Client: What surface does this minibinder cover, and on which protein? Here are the sequences.

Target: MKRLMVSDLDGTLLNEKGIVSKETAHAVKQVVKNGNIFAIATGRIYSQTEHVRDALGDEILCICSNGAVVYENGNIISKHPLSKDSVEKLLNIDLSKYSSNIALNGFTIDEWITTTFDEFMDELGKRTGTPCRVCSSEEFKGHECLKVFFSSLDHECLVELEKDLKEQFPHLEIVFSHPSCLEVNEKGISKFRALENYCKRTDIDVSDVIAFGDAFNDYEMLKNVGHPCLMGNCLPKLKEAITHGTVIDSNVNNGVAKYLTKNFI

Starting binder: GYRSTRRILENLVKLAKREGEPDLEAEAKRILKRLLDQGEGNPDPVVMKEIEAAVLEAVVIYLFKQLAKLFQ

Predicted complex (target, then binder):
């Protein structure tokens, strides 16, 4: 039976060095050669998955940007950007009325853009391998943005902005990812929703899906698939919340590779 | 400048405390104390350059930890 196998990256498929081990790459390639589909599901943009794709091969499914875009064989098969109208309205917000500097940022399909240079964000972009590029408001609104976020070190200033955004954009999801980053996304975007849509399109039953994860950002996916695999390094609260499925070895001990080898090779 | 650097550090202390980052909180407080010991009136330009570099490092470490949560 053809299976869909999906894995988070950090703490799951990637080892302590942040790479796919040779054992894991071999196991994934073998299950794909045997006619299965292997997917990654990540908050990263597609370009930030290059080293994973190099290790695993071009045939894997890539659920990127927390489900806002899905790639198959290097081609976009679905995307859920913010509307052009929403982006334009976000760009037109008068940020000068807030007491601290607030930077407006966007993640397009393959880059991080902003209308305001910030040396901290510039340095962060270099360290993460996702450079933050400054562009004009006119260029910004010409891009498809999968996410917009407002950044400031002044959390209380962002709380004021959050209130105003929720009033103006009741149809969008407006949420802190952390106290210095206020995100604006389309509602209904998640790793699991993208996985579910792929299953529907390909006539795969979600109850037959195997999912690997280690943290609460994997909870919706692990809860809803038929065969959740909890990494040995996963949070104790996650093990308590997901009572159906299997606990496997840790990421540093190649738990995904061992599971695949035992059950599918 | 001195006042903008002080504001950044005070915000970083608050952020580190909120996120339960005691090592970063302690580092931000250490840099803030060094800044305050300089005094606003006539800070040594060489010491200010060192403080600004330490602030850059501390802020970027904070931001990296927070954005890493988004990339999981």
């Amino acid at each position: 039976m053809k299976r869909l196998m999906v894995s988070d990256l950090d703490g799951t498929l990637l080892n302590e060095k942040g790479i796919v081990s040779k054992e894991t790459a071999h196991a994934v390639k073998q299950v794909v050669k045997n006619g299965n589909i292997f997917a990654i599901a990540t908050g990263r943009i597609y370009s930030q998955t290059e080293h994973v794709r190099d290790a695993l091969g071009d045939e894997i499914l890539c659920i990127c940007s927390n489900g806002a875009v899905v790639y198959e064989n290097g081609n976009i098969i679905s995307k859920h950007p913010l509307s052009k109208d929403s982006v334009e309205k976000l760009l037109n917000i008068d940020l000068s009325k807030y007491s601290s500097n607030i930077a407006l940022n966007g993640f397009t399909i393959d880059e991080w853009i902003t209308t305001t240079f910030d040396e901290f964000m510039d340095e962060l972009g270099k360290r993460t391998g996702t450079p933050c590029r400054v562009c004009s408001s006119e260029e910004f609104k010409g891009h498809e943005c999968l996410k917009v976020f407002f950044s400031s070190l002044d959390h209380e200033c962002l709380v004021e902005l959050e209130k105003d955004l929720k009033e103006q954009f009741p149809h969008l999801e407006i949420v802190f990812s952390h106290p210095s980053c206020l995100e604006v996304n389309e509602k209904g975007i998640s790793k699991f929703r993208a996985l579910e849509n792929y299953c529907k399109r390909t006539d795969i039953d979600v109850s037959d899906v195997i999912a690997f994860g280690d943290a609460f950002n994997d909870y919706e996916m692990l809860k809803n698939v038929g065969h959740p695999c909890l990494m040995g390094n996963c949070l104790p609260k996650l093990k308590e919340a997901i009572t159906h499925g299997t606990v496997i070895d840790s990421n540093v001990n190649n738990g995904v590779a061992k599971y695949l080898t035992k059950n599918f090779i | 400048g001195y006042r903008s650097t002080r504001r950044i550090l005070e915000n970083l202390v608050k952020l580190a405390k909120r996120e339960g980052e005691p090592d970063l909180e302690a580092e931000a407080k250490r840099i803030l104390k060094r800044l305050l010991d300089q005094g606003e009136g006539n800070p040594d330009p060489v010491v200010m350059k060192e403080i600004e570099a330490a602030v850059l490092e501390a802020v970027v470490i904070y931001l990296f930890k927070q954005l890493a949560k988004l990339f999981q």

Consultant: The target is a Cof-type HAD-IIB family hydrolase from Clostridium. The 72-residue binder lays its first and third helices over a helical stretch carrying target F120, L124 and R127, and over the neighbouring surface around target L153, H178 and P179. Every change in binding discussed here is computed from predicted interface structures, with nothing measured.

Client: With the start as the baseline, what does the binder replacement V55->I do?

Consultant: It comes out far behind in the prediction. Binder V55, in helix 3, rests against target F120. Isoleucine adds just one carbon, yet no reliable bound arrangement emerges, which may mean the fit is tight here.

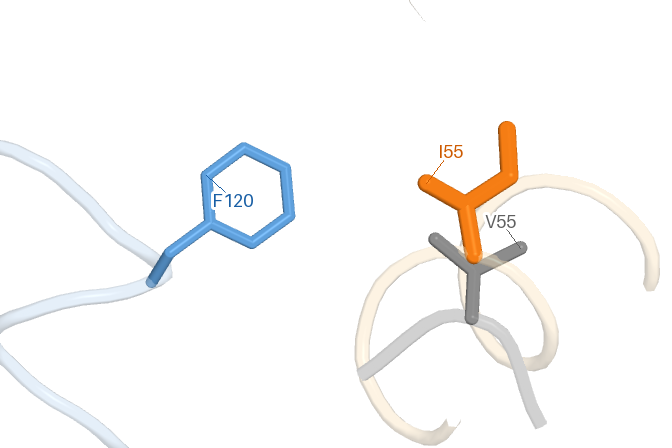
V55->I beside target F120, with the old side chain gray, the new one orange and the target blue. Each close-up shows one of several predicted models, with close polar atoms joined by dashes; the text follows the consensus of the predictions, so the two can differ.

Client: What about L56->F/E57->W?

Consultant: That candidate also falls far behind. Binder L56 touches target E119 and F120, while binder E57 forms a salt bridge with target R127. With two aromatics there, the binder cannot be placed confidently, and neither replacement can be singled out.

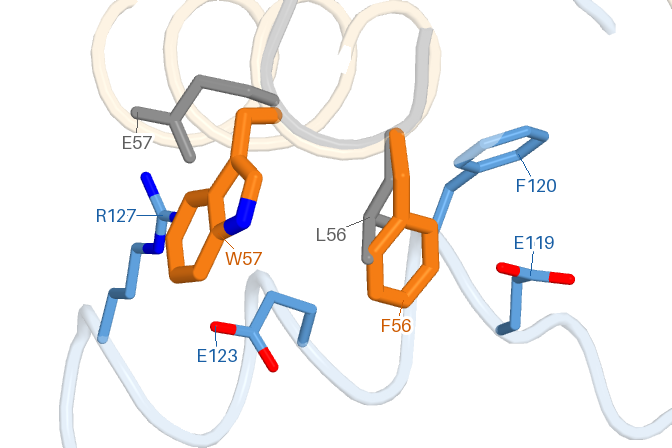
L56->F/E57->W laid onto the baseline pose, near target E119, F120, E123 and R127.

Client: And L63->Y/K69->H?

Consultant: This pair comes out ahead in the prediction and becomes the baseline. Binder Y63 keeps leucine's contacts with target F120 and L124 and also reaches M121 and L153. Binder K69 has no lasting partner, whereas H69 hydrogen-bonds to target S177, H178 and E183. Both the broader packing and the new polar bonds could contribute.

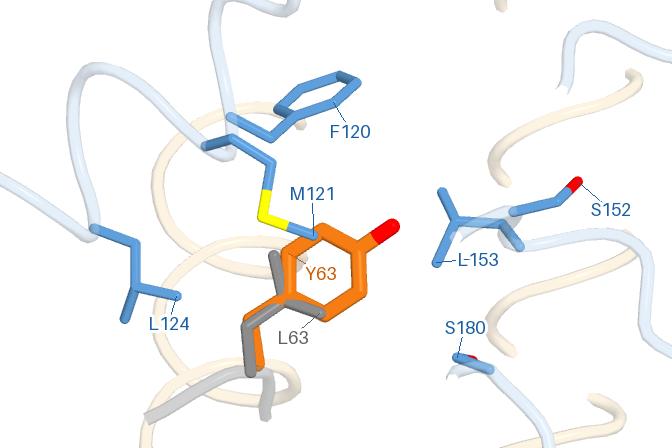
L63->Y among target F120, M121, L124 and L153.

Client: How does Y63->A compare?

Consultant: It lands far behind. Alanine retains only target L124, and binder V55 and V60 lose touch with target F120. The large side chain probably fills this hydrophobic patch and steadies its neighbours.

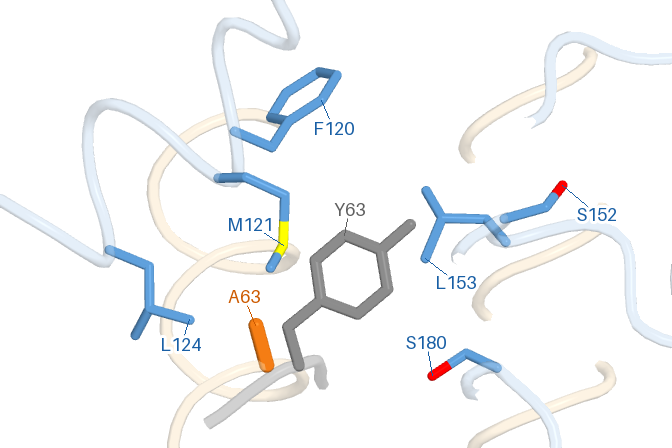
Y63->A among target F120, M121, L124 and L153.

Client: What happens with F71->L?

Consultant: The prediction puts it behind. At the end of helix 3, binder F71 lies against target F107, W112, L124 and T130. Leucine gains target T128 and a backbone hydrogen bond to T130 but loses F107, suggesting that a ring better suits this aromatic corner.

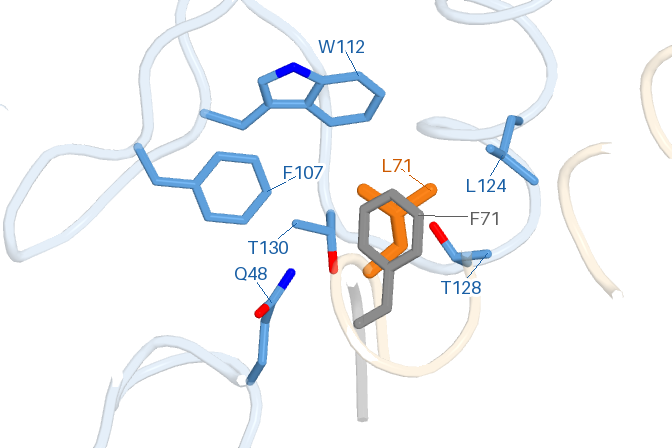
F71->L with target F107, W112, L124, T128 and T130.

Client: And N11->E, in helix 1?

Consultant: It comes out behind. The neutral asparagine sits against target L153 and D154. Glutamate brings a negative charge close to that aspartate, so repulsion is the likely cost.

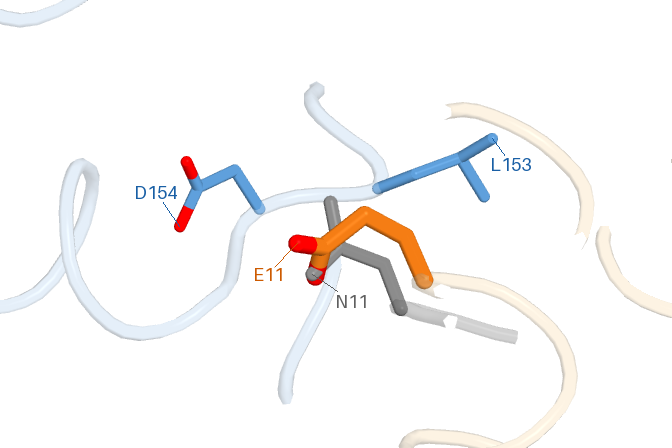
N11->E beside target L153 and D154.

Client: How about N11->W/V60->I?

Consultant: That one trails far behind. Both larger side chains keep their partners, with binder W11 adding target N101 and binder I60 adding target L124. Elsewhere, binder Q66 loses its backbone hydrogen bond to target H178. The added bulk may shift the binder, though either replacement could be responsible.

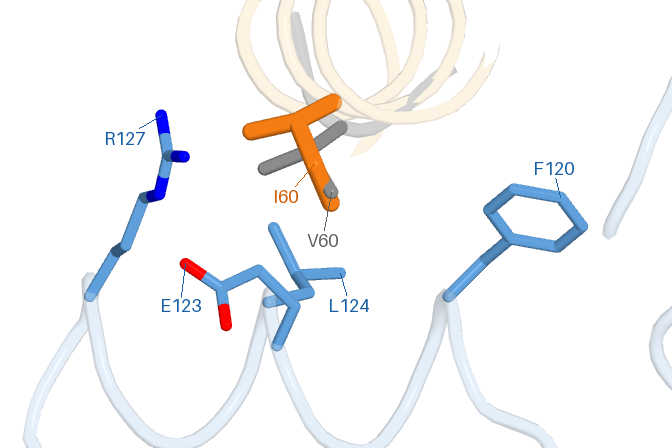
V60->I with target F120, E123, L124 and R127.

Client: Where does Y62->F/Q66->E fall?

Consultant: Behind the baseline in the prediction. Without its hydroxyl, binder residue 62 still touches target L153 but no longer hydrogen-bonds to S180. Binder E66 keeps glutamine's contacts with target H178. The lost bond or the added charge might matter.

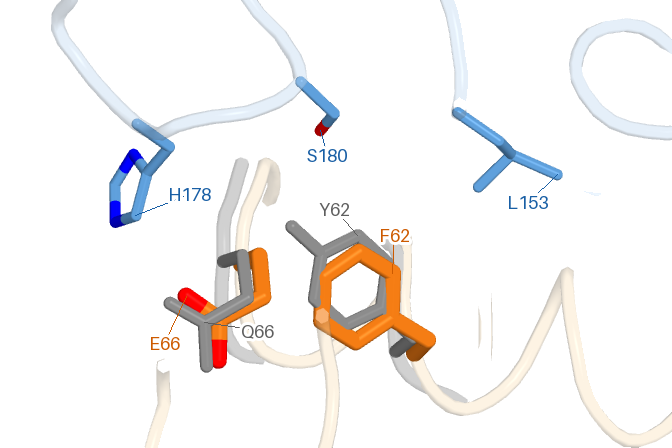
Y62->F/Q66->E near target L153, H178 and S180.

Client: What does E19->Q/V59->R do?

Consultant: It comes out far behind, with no dependable docking. In the baseline, binder E19 touches target P179, and binder V59 sits against target F120 and L153. A long, charged arginine seems ill suited to that greasy spot, although its effect is not isolated.

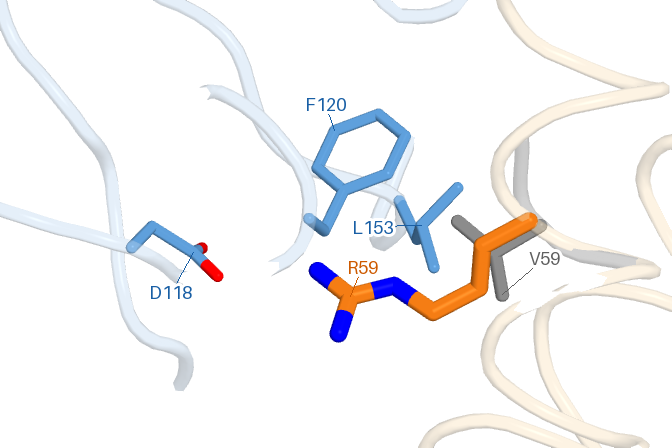
V59->R near target D118, F120 and L153.

Client: And E57->L/F64->W?

Consultant: This candidate ends up behind. Leucine gives up the salt bridge and only grazes target R127, while tryptophan meets the same target L124 and T128 as phenylalanine. It appears to surrender a charge pair and add bulk without finding new partners.

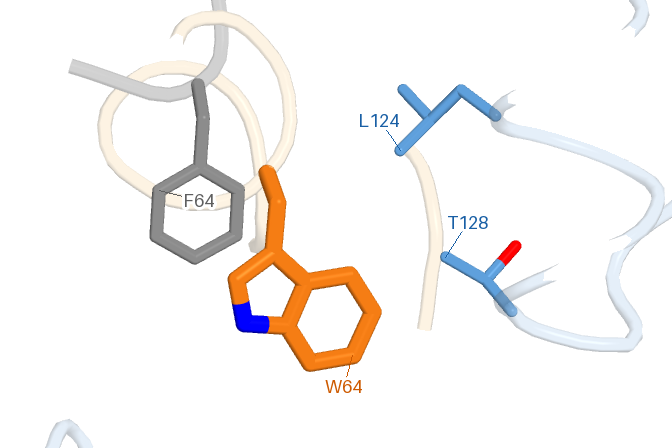
F64->W beside target L124 and T128.

Client: What about Y63->F/L70->S?

Consultant: The prediction places it far behind. Binder F63 leaves target F120 and picks up H178 and S180. Binder L70 nestles against target F107 and F149, whereas serine merely brushes S177 and H178. Either loss of hydrophobic packing could be costly.

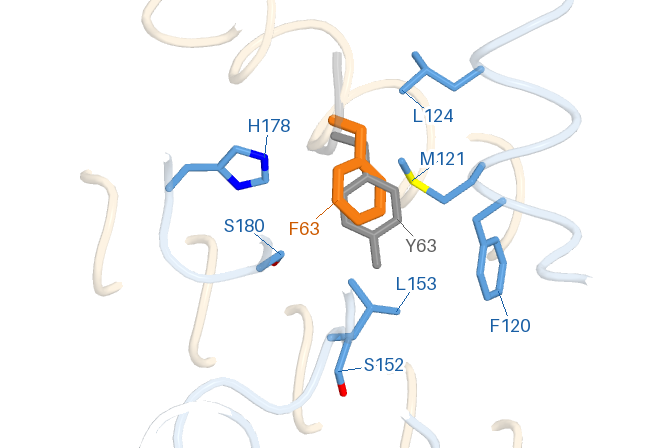
Y63->F among target F120, M121, L124, L153, H178 and S180.

Client: How does V59->A/Y62->E fare?

Consultant: It drops far behind, and its placement is uncertain. Binder V59 and Y62 both cover target L153 in the baseline, so shrinking one and charging the other plausibly undermines that nonpolar contact.

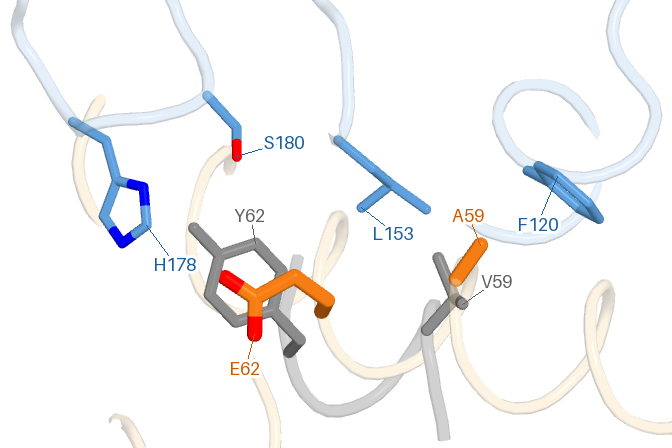
V59->A/Y62->E near target F120, L153, H178 and S180.

Client: And Y63->F/H69->S?

Consultant: Far behind in the prediction. Binder F63 abandons the hydrophobic patch for target H178, serine loses histidine's hydrogen bonds, and binder helix 1 comes away from target F120 and L153. Both candidates containing F63 do poorly, but each carries another replacement, so the value of tyrosine's hydroxyl is unresolved.

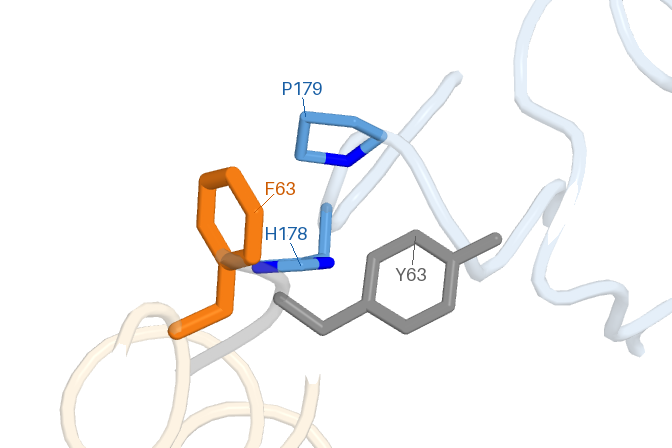
Y63->F near target H178 and P179, with the old binder laid onto the new pose.

Client: What happens with V55->I/Q72->D?

Consultant: It comes out far behind. Binder I55 does touch target F120 here. The binder's terminal Q72 makes backbone hydrogen bonds with target T42 and G43; aspartate instead forms a salt bridge with target R44 but approaches the like-charged D10. Since V55->I alone is far behind, aspartate's share is unclear.

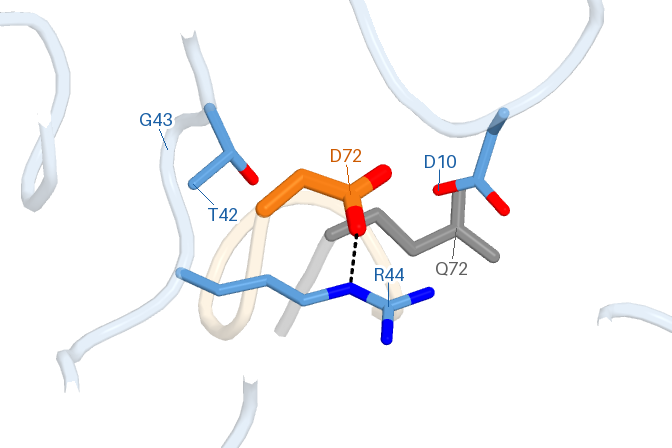
Q72->D among target D10, T42, G43 and R44.

Client: What about the charge reversal E19->K?

Consultant: It falls behind. Either side chain touches target P179, and binder R7 even gains a salt bridge with target D154. The contacts do not explain this result.

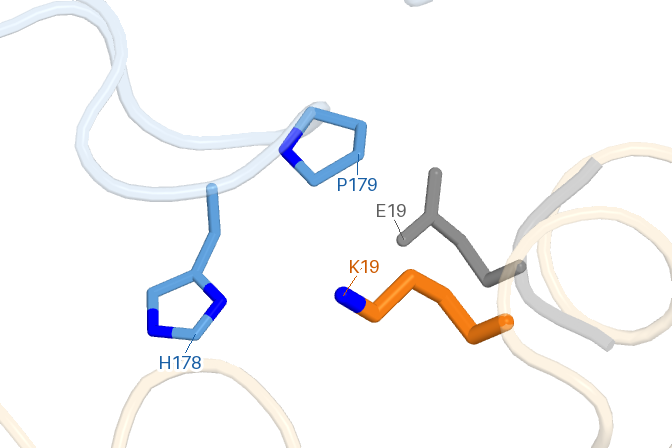
E19->K beside target H178 and P179.

Client: And F64->E?

Consultant: That comes out ahead in the prediction and joins the baseline. Glutamate keeps the contact with target L124 and gives up T128. An acid may suit the nearby positive charge of target R127, although this candidate shows no salt bridge between them.

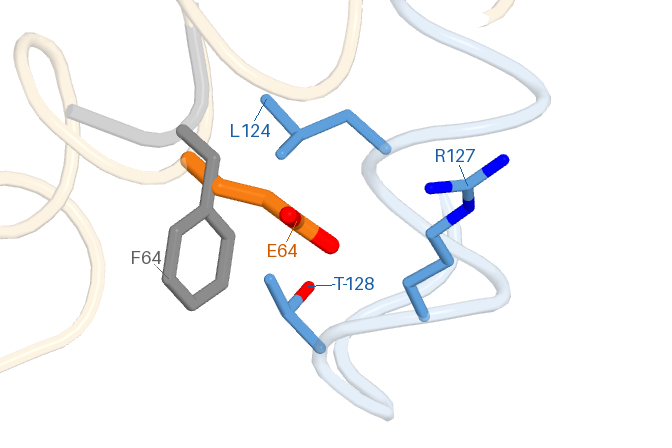
F64->E with target L124, R127 and T128.

Client: How does L56->F/E57->R compare?

Consultant: It comes out about level, so the baseline stays. Binder F56 adds target E123 to leucine's contacts. Binder R57 loses the salt bridge to target R127, but binder E64 takes it up, which may compensate.

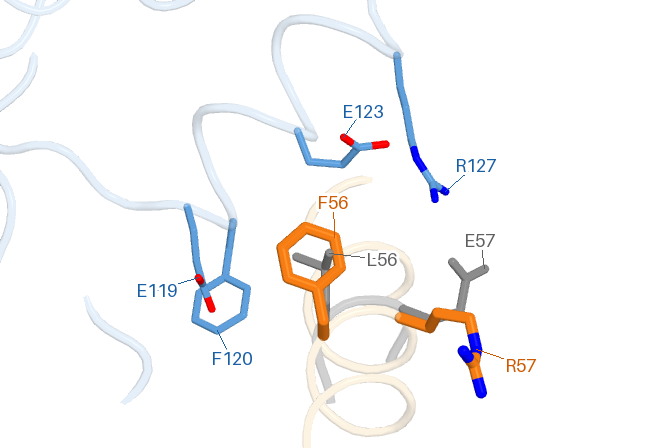
L56->F/E57->R near target E119, F120, E123 and R127.

Client: What does L24->I/Y62->F do?

Consultant: The prediction puts it ahead, making it the baseline. Binder residue 24, in helix 2, has no persistent target contact either way. Binder F62 trades target L153 and S180 for H178, while binder R18 gains a hydrogen bond to target H155. Y62->F also appears in a candidate that falls behind, so its effect may depend on context, or I24 may help within the binder's fold.

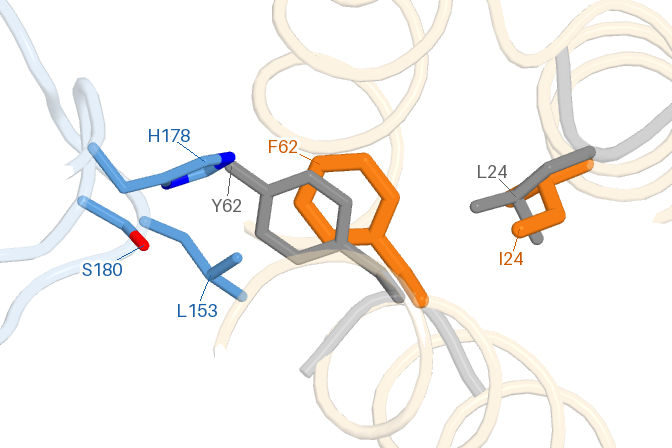
L24->I/Y62->F, with target L153, H178 and S180.

Client: Which design is best overall?

Consultant: That one, carrying L24->I/Y62->F/L63->Y/F64->E/K69->H. It comes out far ahead of the start in the prediction, with a confidently modelled interface.

Final binder: GYRSTRRILENLVKLAKREGEPDIEAEAKRILKRLLDQGEGNPDPVVMKEIEAAVLEAVVIFYEKQLAHLFQ

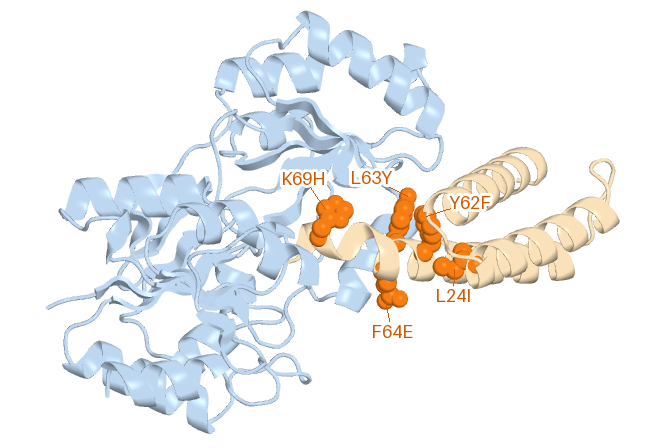
The final complex, with the target pale blue, the binder pale orange and side chains that differ from the start as orange spheres.

Client: So what does this target want from a binder?

Consultant: The predictions favor a hydrophobic centre over target F120, L124 and L153, with compact valines at binder positions 55 and 59 and tyrosine at 63. They also favor binder L70 and F71 against the aromatic surface around target F107. At the edges, the preferred design has binder H69 hydrogen-bonding to target S177, binder F62 against target H178, and acids at binder 57 and 64 facing target R127.

They argue against shrinking binder 63, giving up the ring at 71, putting lysine at 19 or placing an acid at 11, beside target D154. Less certainly, because the replacements come in pairs, they disfavor charge at binder 59 or 62 and serine at 69 or 70.